Reshaping a minibinder against a clostridial acetyltransferase

The starting design is a 93-residue minibinder that rests mainly its second and third helices and a trailing loop against ribosomal-protein-alanine acetyltransferase from Clostridia. All structures and binding effects here are model predictions, not experimental findings.

Target sequence: MQIQEVFDQKVKSDICNIILRELPDWFGVEASIVDYVSKVKTMPFYAVFDEQTPVGFVAIKIHNTYTAEVCVMGVINRYQRGGLGTRLISAVEEYCCSNNFEFLTVKTLADTVQYEPYERTRRFYHKMGFVPLEIFPLHWDEENPCLFMAKKL

Starting design: NEYLSDEEQEELIAEFQAEAEAMSDEELREAREEGKEEIKELVDEIRALGRRDPELERELAIKRLRQRVYISESLYRRGGDPNDPEFRRRLRQ

This is the structural model for those sequences.
């Protein structure tokens, strides 16, 4: 399996659309999927391929010269135990270091909501070195409080 | 938000991809290190200004795009099939 950057906007949106729709436990709201599929077209975008089939991706949002963010990422279920998430985050970090960013951030579901798929997601980001900074209760909506996490690069 | 039109980006990606493919592994590594230093200098300049300068932001966008293409070619050489140039082009279009 190989990690490659995708530059073509249509290929980015197609990969994002396919992968997120295979992950309903994390991405169950149609409007959110449509929004991500549109947004990723203009972002730095890394995908992991099994031969030529995309099985995971990550898109990077740039905030300023100091800070980049993992805007959205996903690995389809049957590949999730193979360390592909770690490899995608490593590609993001190489991008950030080569571009002189100091912080990498991510937003995820806060631990005030008991939901096992996002418990695994928070453990993954903690393992990658992200630490919680703040909960934004209304960033998405009251039922989905946002945990803002950061990693010093 | 972007300082480069979609058409400009496509033209630059094609140019930078051709440059990267012409380099040996060592030349590509050296170019990536040089690009990292150039980006650092430009980022330091932008941070010191305290205001937005569209010409510096455009220059940074171009340098970052070049760096991304060079890194992407290194990634391709490590894991891609050298006998499948059409897959490489699909990623770049």
């Amino acid at each position: 399996m190989q990690i490659q950057e995708v530059f073509d906007q249509k290929v980015k949106s197609d990969i994002c659309n396919i992968i997120l729709r295979e992950l309903p436990d994390w991405f169950g709201v149609e409007a959110s999927i449509v929004d991500y599929v549109s947004k990723v077209k203009t972002m730095p975008f890394y995908a992991v391929f099994d031969e030529q089939t995309p099985v995971g991706f990550v898109a990077i949002k740039i905030h300023n010269t100091y800070t980049a963010e993992v805007c959205v990422m996903g690995v389809i279920n049957r590949y999730q135990r193979g360390g592909l998430g770690t490899r995608l985050i490593s590609a993001v970090e190489e991008y950030c270091c080569s571009n002189n960013f100091e912080f990498l951030t991510v937003k995820t579901l806060a631990d005030t909501v008991q939901y096992e798929p996002y418990e695994r997601t928070r453990r993954f980001y903690h393992k990658m070195g992200f630490v919680p900074l703040e909960i934004f209760p209304l960033h998405w909506d009251e039922e989905n409080p946002c945990l803002f996490m950061a990693k010093k690069l | 938000n972007e300082y480069l039109s979609d058409e400009e980006q496509e033209e630059l990606i094609a140019e930078f991809q051709a440059e990267a493919e012409a380099m040996s592994d060592e030349e590509l590594r050296e170019a990536r290190e040089e690009g990292k230093e150039e980006i650092k200098e430009l980022v330091d300049e932008i941070r010191a200004l305290g205001r937005r300068d569209p010409e510096l932001e455009r220059e940074l966008a171009i340098k970052r795009l070049r760096q991304r293409v060079y890194i992407s070619e290194s990634l391709y050489r490590r894991g891609g099939d050298p006998n499948d140039p059409e897959f490489r082009r699909r990623l770049r279009q």

The binder's second helix lies near target residues Glu94 to Glu102, while its third crosses target Phe7. Below, residues belong to the binder unless marked as the target's.

Is the binder better or worse with tyrosine in place of Gly80, whose loop backbone hydrogen-bonds to target Gln2? It is predicted to bind worse. Tyrosine finds no lasting contact, and nearby loop contacts disappear, perhaps because the loop needs glycine's flexibility.

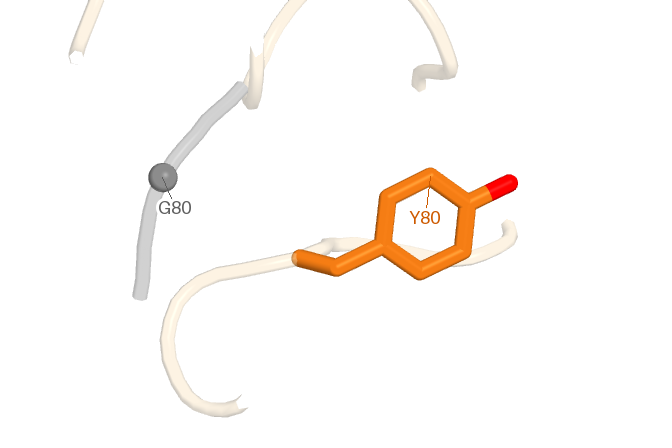
Tyrosine (orange) in place of Gly80 (gray), with the old binder overlaid on the new pose and no target residue (otherwise blue) in range. Each close-up shows one of several predicted models, with close polar atoms joined by dashes; a bond that most other predictions lack is treated as absent in the text.

What is the effect of serine in place of Val43, a second-helix residue grazing target Thr65, Asn99 and Asn100? Predicted binding is essentially unaltered. Serine still brushes Thr65 and Asn100, suggesting little depends on valine here.

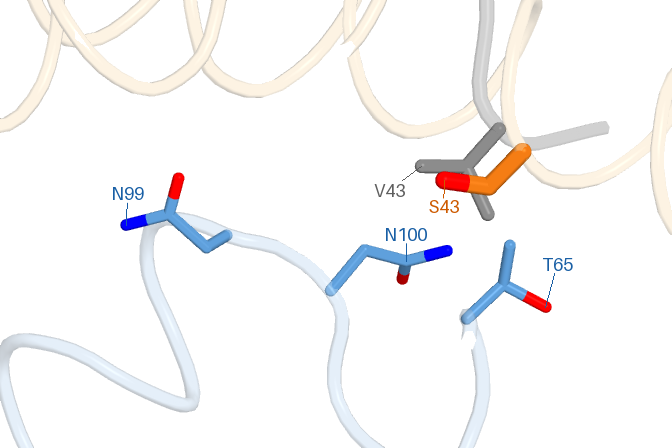
Serine in place of Val43, with target Thr65, Asn99 and Asn100.

Should methionines in place of Lys36 and Gln67, which respectively press against and graze target Ser98, go forward? Yes, they boost predicted binding, making this mutant the running best. Both pack against Ser98, so closer packing may help, though neither substitution can be credited alone.

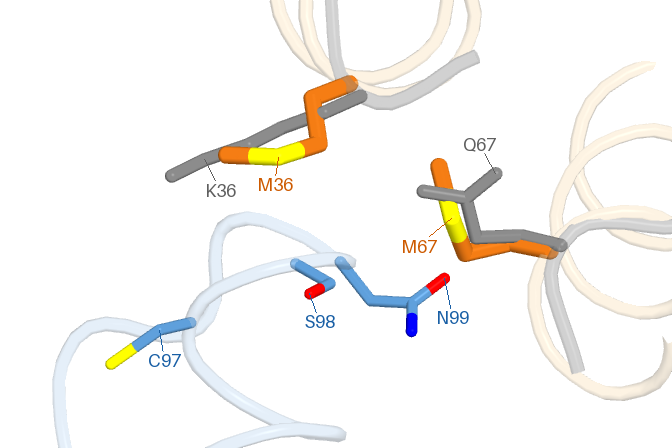
Methionines in place of Lys36 and Gln67, with target Cys97, Ser98 and Asn99.

Suppose serine goes in place of Asp6, lysine in place of Arg32 and arginine in place of Phe87. The originals respectively brush target Gln9, form a salt bridge with target Glu94, and lean on target Phe49 and Gln52. What happens? Little change is predicted. Serine still brushes Gln9, arginine hydrogen-bonds to target Gln2, and lysine only grazes Glu94, where its positive charge may suffice.

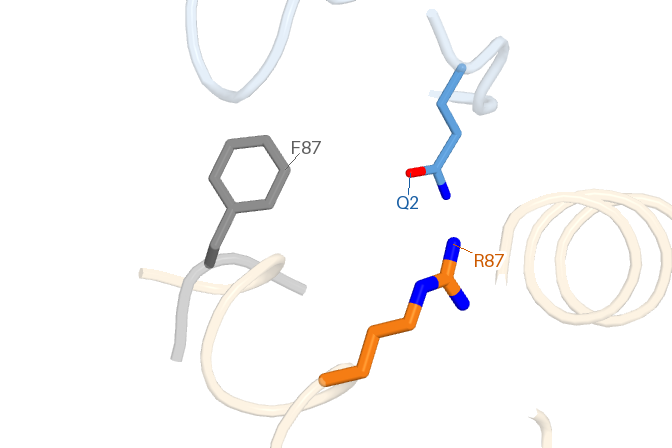
Arginine in place of Phe87 near target Gln2, with the old binder overlaid.

What's the likely effect of lysine in place of Asp6, on the first helix at the edge of target Gln9? No real change is expected. The contact stays faint, which may explain why reversing the charge matters so little.

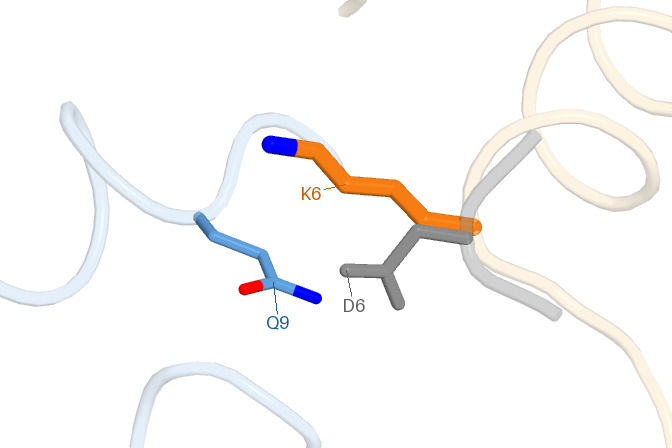
Lysine in place of Asp6, with target Gln9.

Arg64 hydrogen-bonds to target Asn99's backbone and lies against target Phe101. In the loop, Leu91 nestles among target Gln4, Val6 and Phe49, and Arg92 meets target Phe7. Is the binder better or worse with methionine, arginine and asparagine in their respective places? It is predicted to be far worse, with no reliable pose. Losing the hydrogen bond or putting charge into a greasy patch could be responsible.

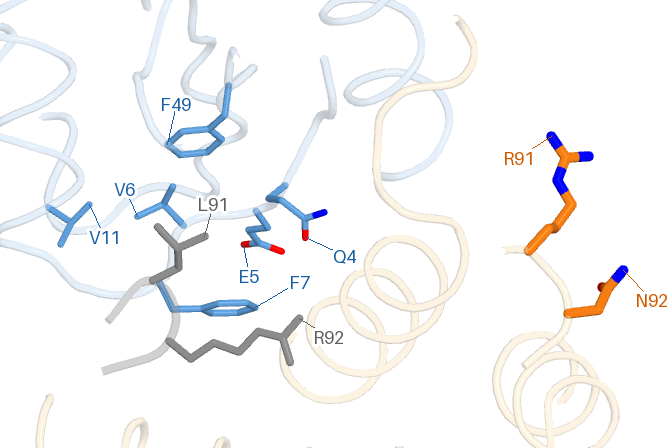
Arginine and asparagine in place of Leu91 and Arg92, overlaid on the earlier pose near target Val6, Phe7 and Phe49.

What is the effect of isoleucine in place of Arg64, tyrosine in place of Met67 and threonine in place of Asp84, residues touching target Asn99, Ser98 and, faintly, Gln52? Predicted binding suffers greatly. No dependable pose emerges to show why, though isoleucine cannot replace arginine's hydrogen bond.

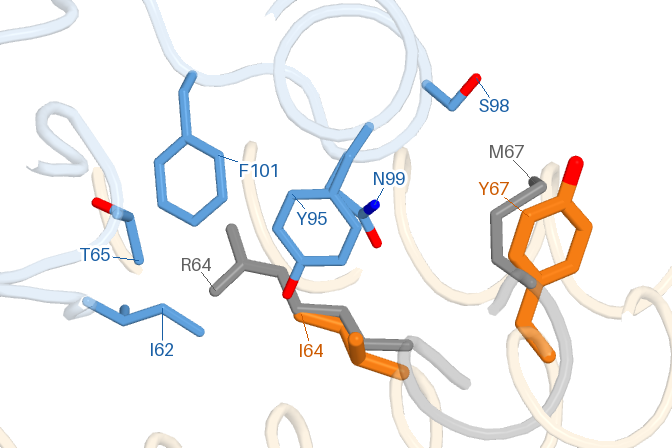
Isoleucine and tyrosine in place of Arg64 and Met67, with target Ser98, Asn99 and Phe101.

Should asparagine in place of Arg32, the second helix's partner for target Glu94, go forward? No, it severely undermines predicted binding and leaves the pose uncertain. Short, neutral asparagine probably cannot sustain the attraction to that glutamate.

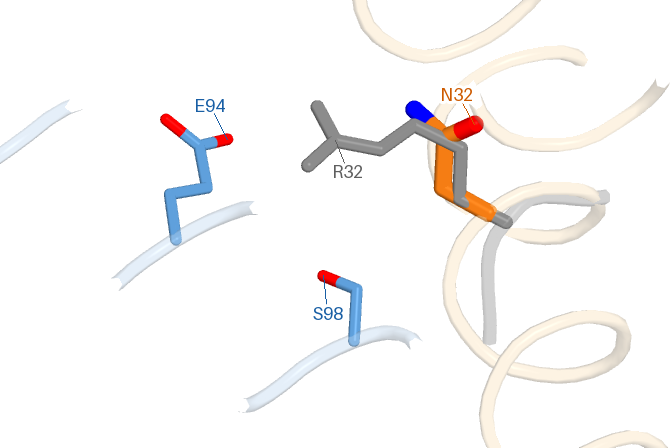
Asparagine in place of Arg32, overlaid on the earlier pose near target Glu94 and Ser98.

Suppose tryptophan goes in place of Tyr76, which rests on target Gln4 from the third helix. What happens? Predicted binding improves, and this mutant becomes the running best. Tryptophan keeps the packing, and its backbone and Leu75's both hydrogen-bond to Gln4. The broader ring may seat this end of the helix better.

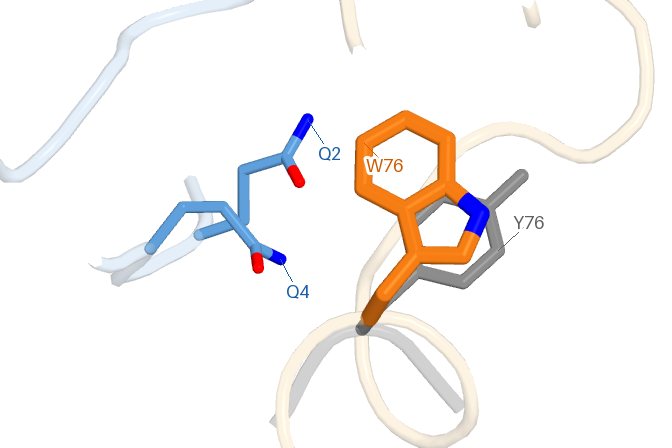
Tryptophan in place of Tyr76, with target Gln2 and Gln4.

What's the likely effect of tyrosine in place of Lys63, a third-helix residue without lasting target contact? No real change is predicted, probably because tyrosine finds no partner either.

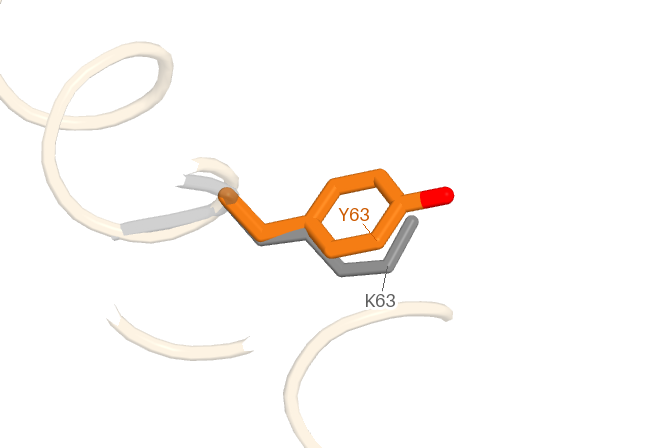
Tyrosine in place of Lys63, with no target residue in range.

Is the binder better or worse with leucine in place of Val43, aspartate in place of Arg47 and asparagine in place of Leu75? Val43 grazes the target, Arg47 hydrogen-bonds to target Thr65 and pairs with target Glu102, and Leu75 leans on target Tyr46. Binding is predicted to be worse. Leucine packs against target Asn100 and aspartate hydrogen-bonds to target Tyr66, but losing the salt bridge and the Tyr46 packing may outweigh these gains.

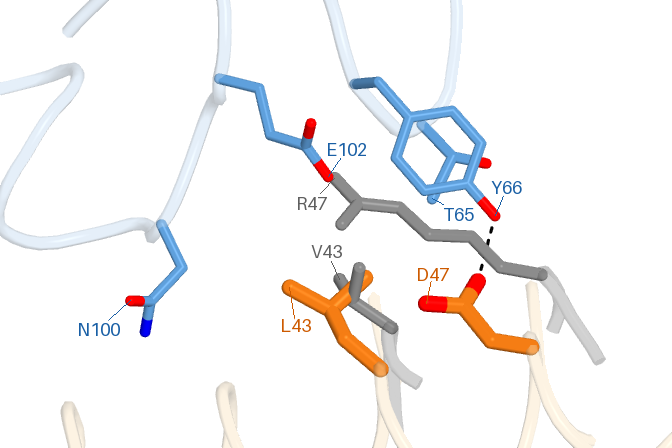
Aspartate and leucine in place of Arg47 and Val43, with target Thr65, Tyr66, Asn100 and Glu102.

What is the effect of glutamate in place of Arg64, beside target Asn99 and Phe101, with serine in place of Phe87, beside target Phe49 and Gln52? Computed binding falls sharply. Glutamate keeps only the Asn99 packing, and serine holds nothing. Since Phe87 was replaced earlier without evident cost, the charge reversal is the likelier cause.

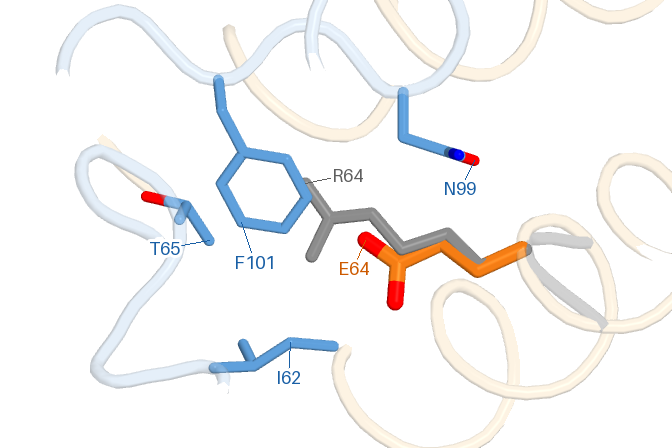
Glutamate in place of Arg64, with target Ile62, Thr65, Asn99 and Phe101.

Should glutamine in place of Arg32, leucine in place of Ile71 and tyrosine in place of Leu91 go forward? The originals respectively pair with target Glu94, skim the surface around target Tyr95, and sit against target Gln4 and Phe49. No, predicted binding is far weaker, without a trustworthy pose. Removing Arg32's charge could be enough to explain it.

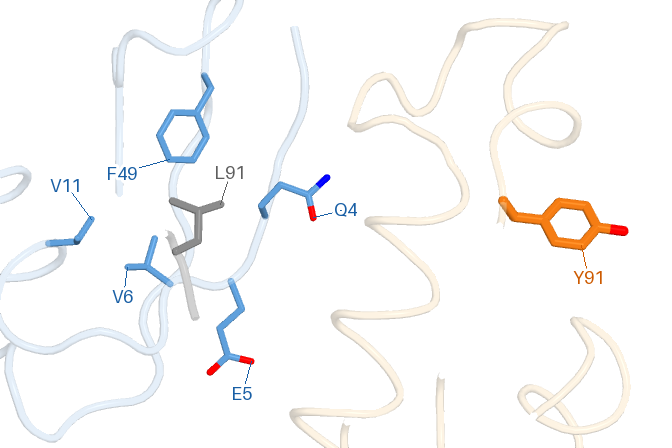
Tyrosine in place of Leu91, overlaid on the earlier pose near target Gln4, Val6 and Phe49.

Suppose arginine goes in place of Trp76, which packs and hydrogen-bonds at target Gln4. What happens? Binding is expected to weaken. Arginine keeps neither interaction, and new contacts elsewhere with target Ile3 apparently cannot make up for the ring.

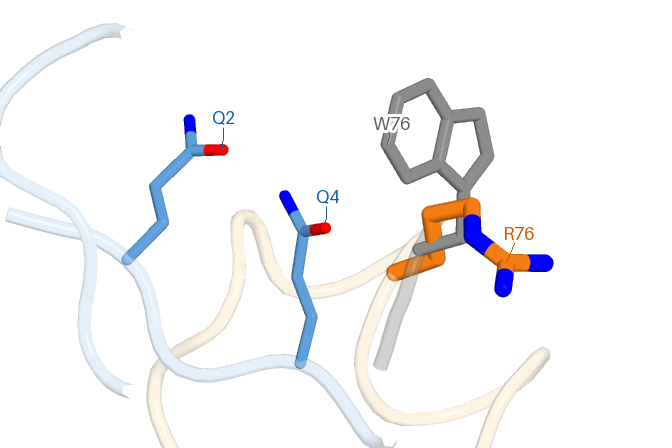
Arginine in place of Trp76, with target Gln2 and Gln4.

What's the likely effect of tryptophan in place of Arg32, salt-bridged to target Glu94? A large loss is predicted, with no convincing pose. Bulk seems no substitute for positive charge.

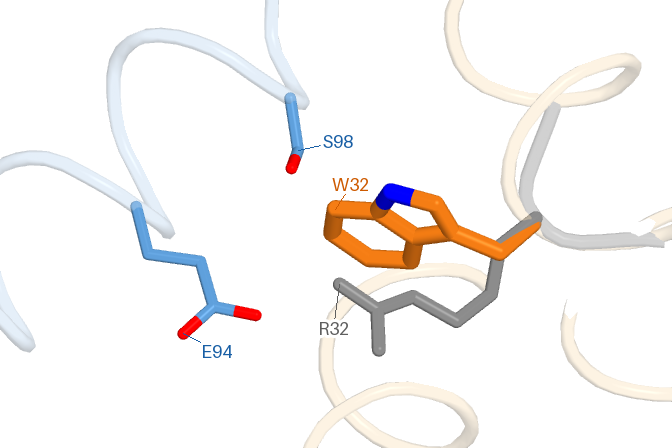
Tryptophan in place of Arg32, overlaid on the earlier pose near target Glu94 and Ser98.

Is the binder better or worse with alanine in place of Asp6, asparagine in place of Arg32 and glutamine in place of Arg64, which face target Gln9, Glu94 and Asn99? It is predicted to bind worse, and in a different pose. Alanine holds nothing, asparagine meets target Lys152, and glutamine meets target Pro132 and Leu133. The arginines probably help specify the original site.

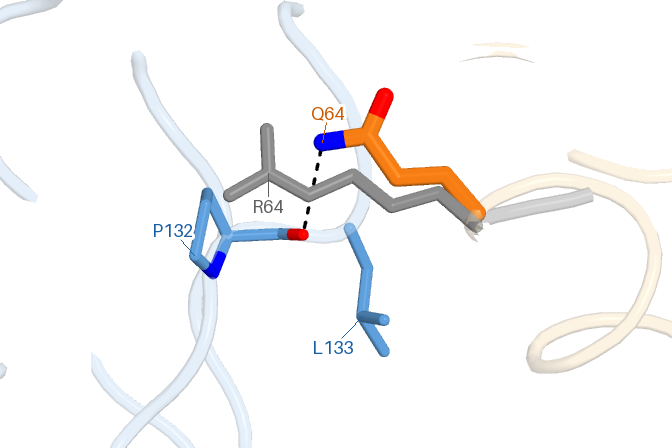
Glutamine in place of Arg64 near target Pro132 and Leu133, with the old binder overlaid.

What is the effect of histidine in place of Ile39 and serine in place of Trp76, which rest on target Asn99 and Gln4 respectively? Predicted binding suffers badly, and the pose shifts. Histidine hydrogen-bonds to target Asn99 and Asn100, but serine lets go of Gln4. The missing ring probably contributes, though histidine may too.

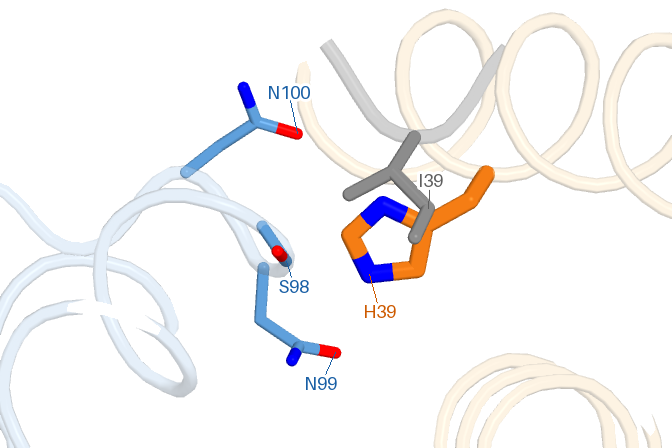
Histidine in place of Ile39, with target Ser98, Asn99 and Asn100.

Should tryptophan in place of Phe16, lysine in place of Met36 and tyrosine in place of Lys63 go forward? Of the originals, only Met36 has a steady partner, target Ser98. Yes, predicted binding improves, making this the running best. Lysine keeps that packing and adds a backbone hydrogen bond to target Asn100, while Ile71 settles against target Glu94 and Ser98. Neither new ring engages the target and some other hydrogen bonds vanish, so the contacts do not fully explain the gain.

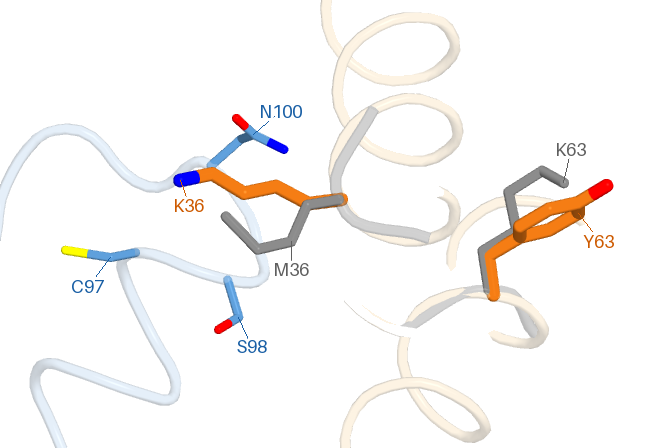
Lysine and tyrosine in place of Met36 and Lys63, with target Cys97, Ser98 and Asn100.

That mutant is the best overall, predicted to bind far better than the start. It carries Trp16, Tyr63, Met67 and Trp76, with Lys36 restored.

Final design: NEYLSDEEQEELIAEWQAEAEAMSDEELREAREEGKEEIKELVDEIRALGRRDPELERELAIYRLRMRVYISESLWRRGGDPNDPEFRRRLRQ

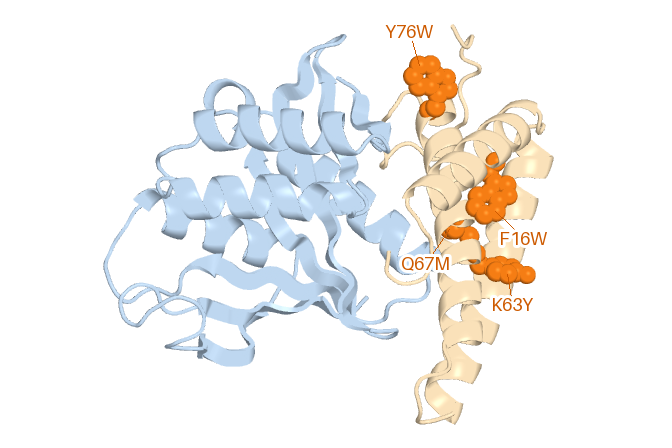
The final complex, with the target pale blue, the binder pale orange and side chains that differ from the start as orange spheres.

The predictions favor a positive side chain at binder position 32, facing target Glu94, and a broad aromatic ring at 76, against target Gln4. Single substitutions support both, along with glycine at 80. Combined substitutions suggest, less firmly, keeping Arg64 at target Asn99, Arg47 at target Glu102, and hydrophobic Met67, Leu75 and Leu91 against target Ser98, Tyr46 and Phe49. Positions 6, 43 and 63 look tolerant. The changes to avoid are those that strip the positive charge from those three arginine positions, remove the ring at 76, or put bulk into the loop at 80.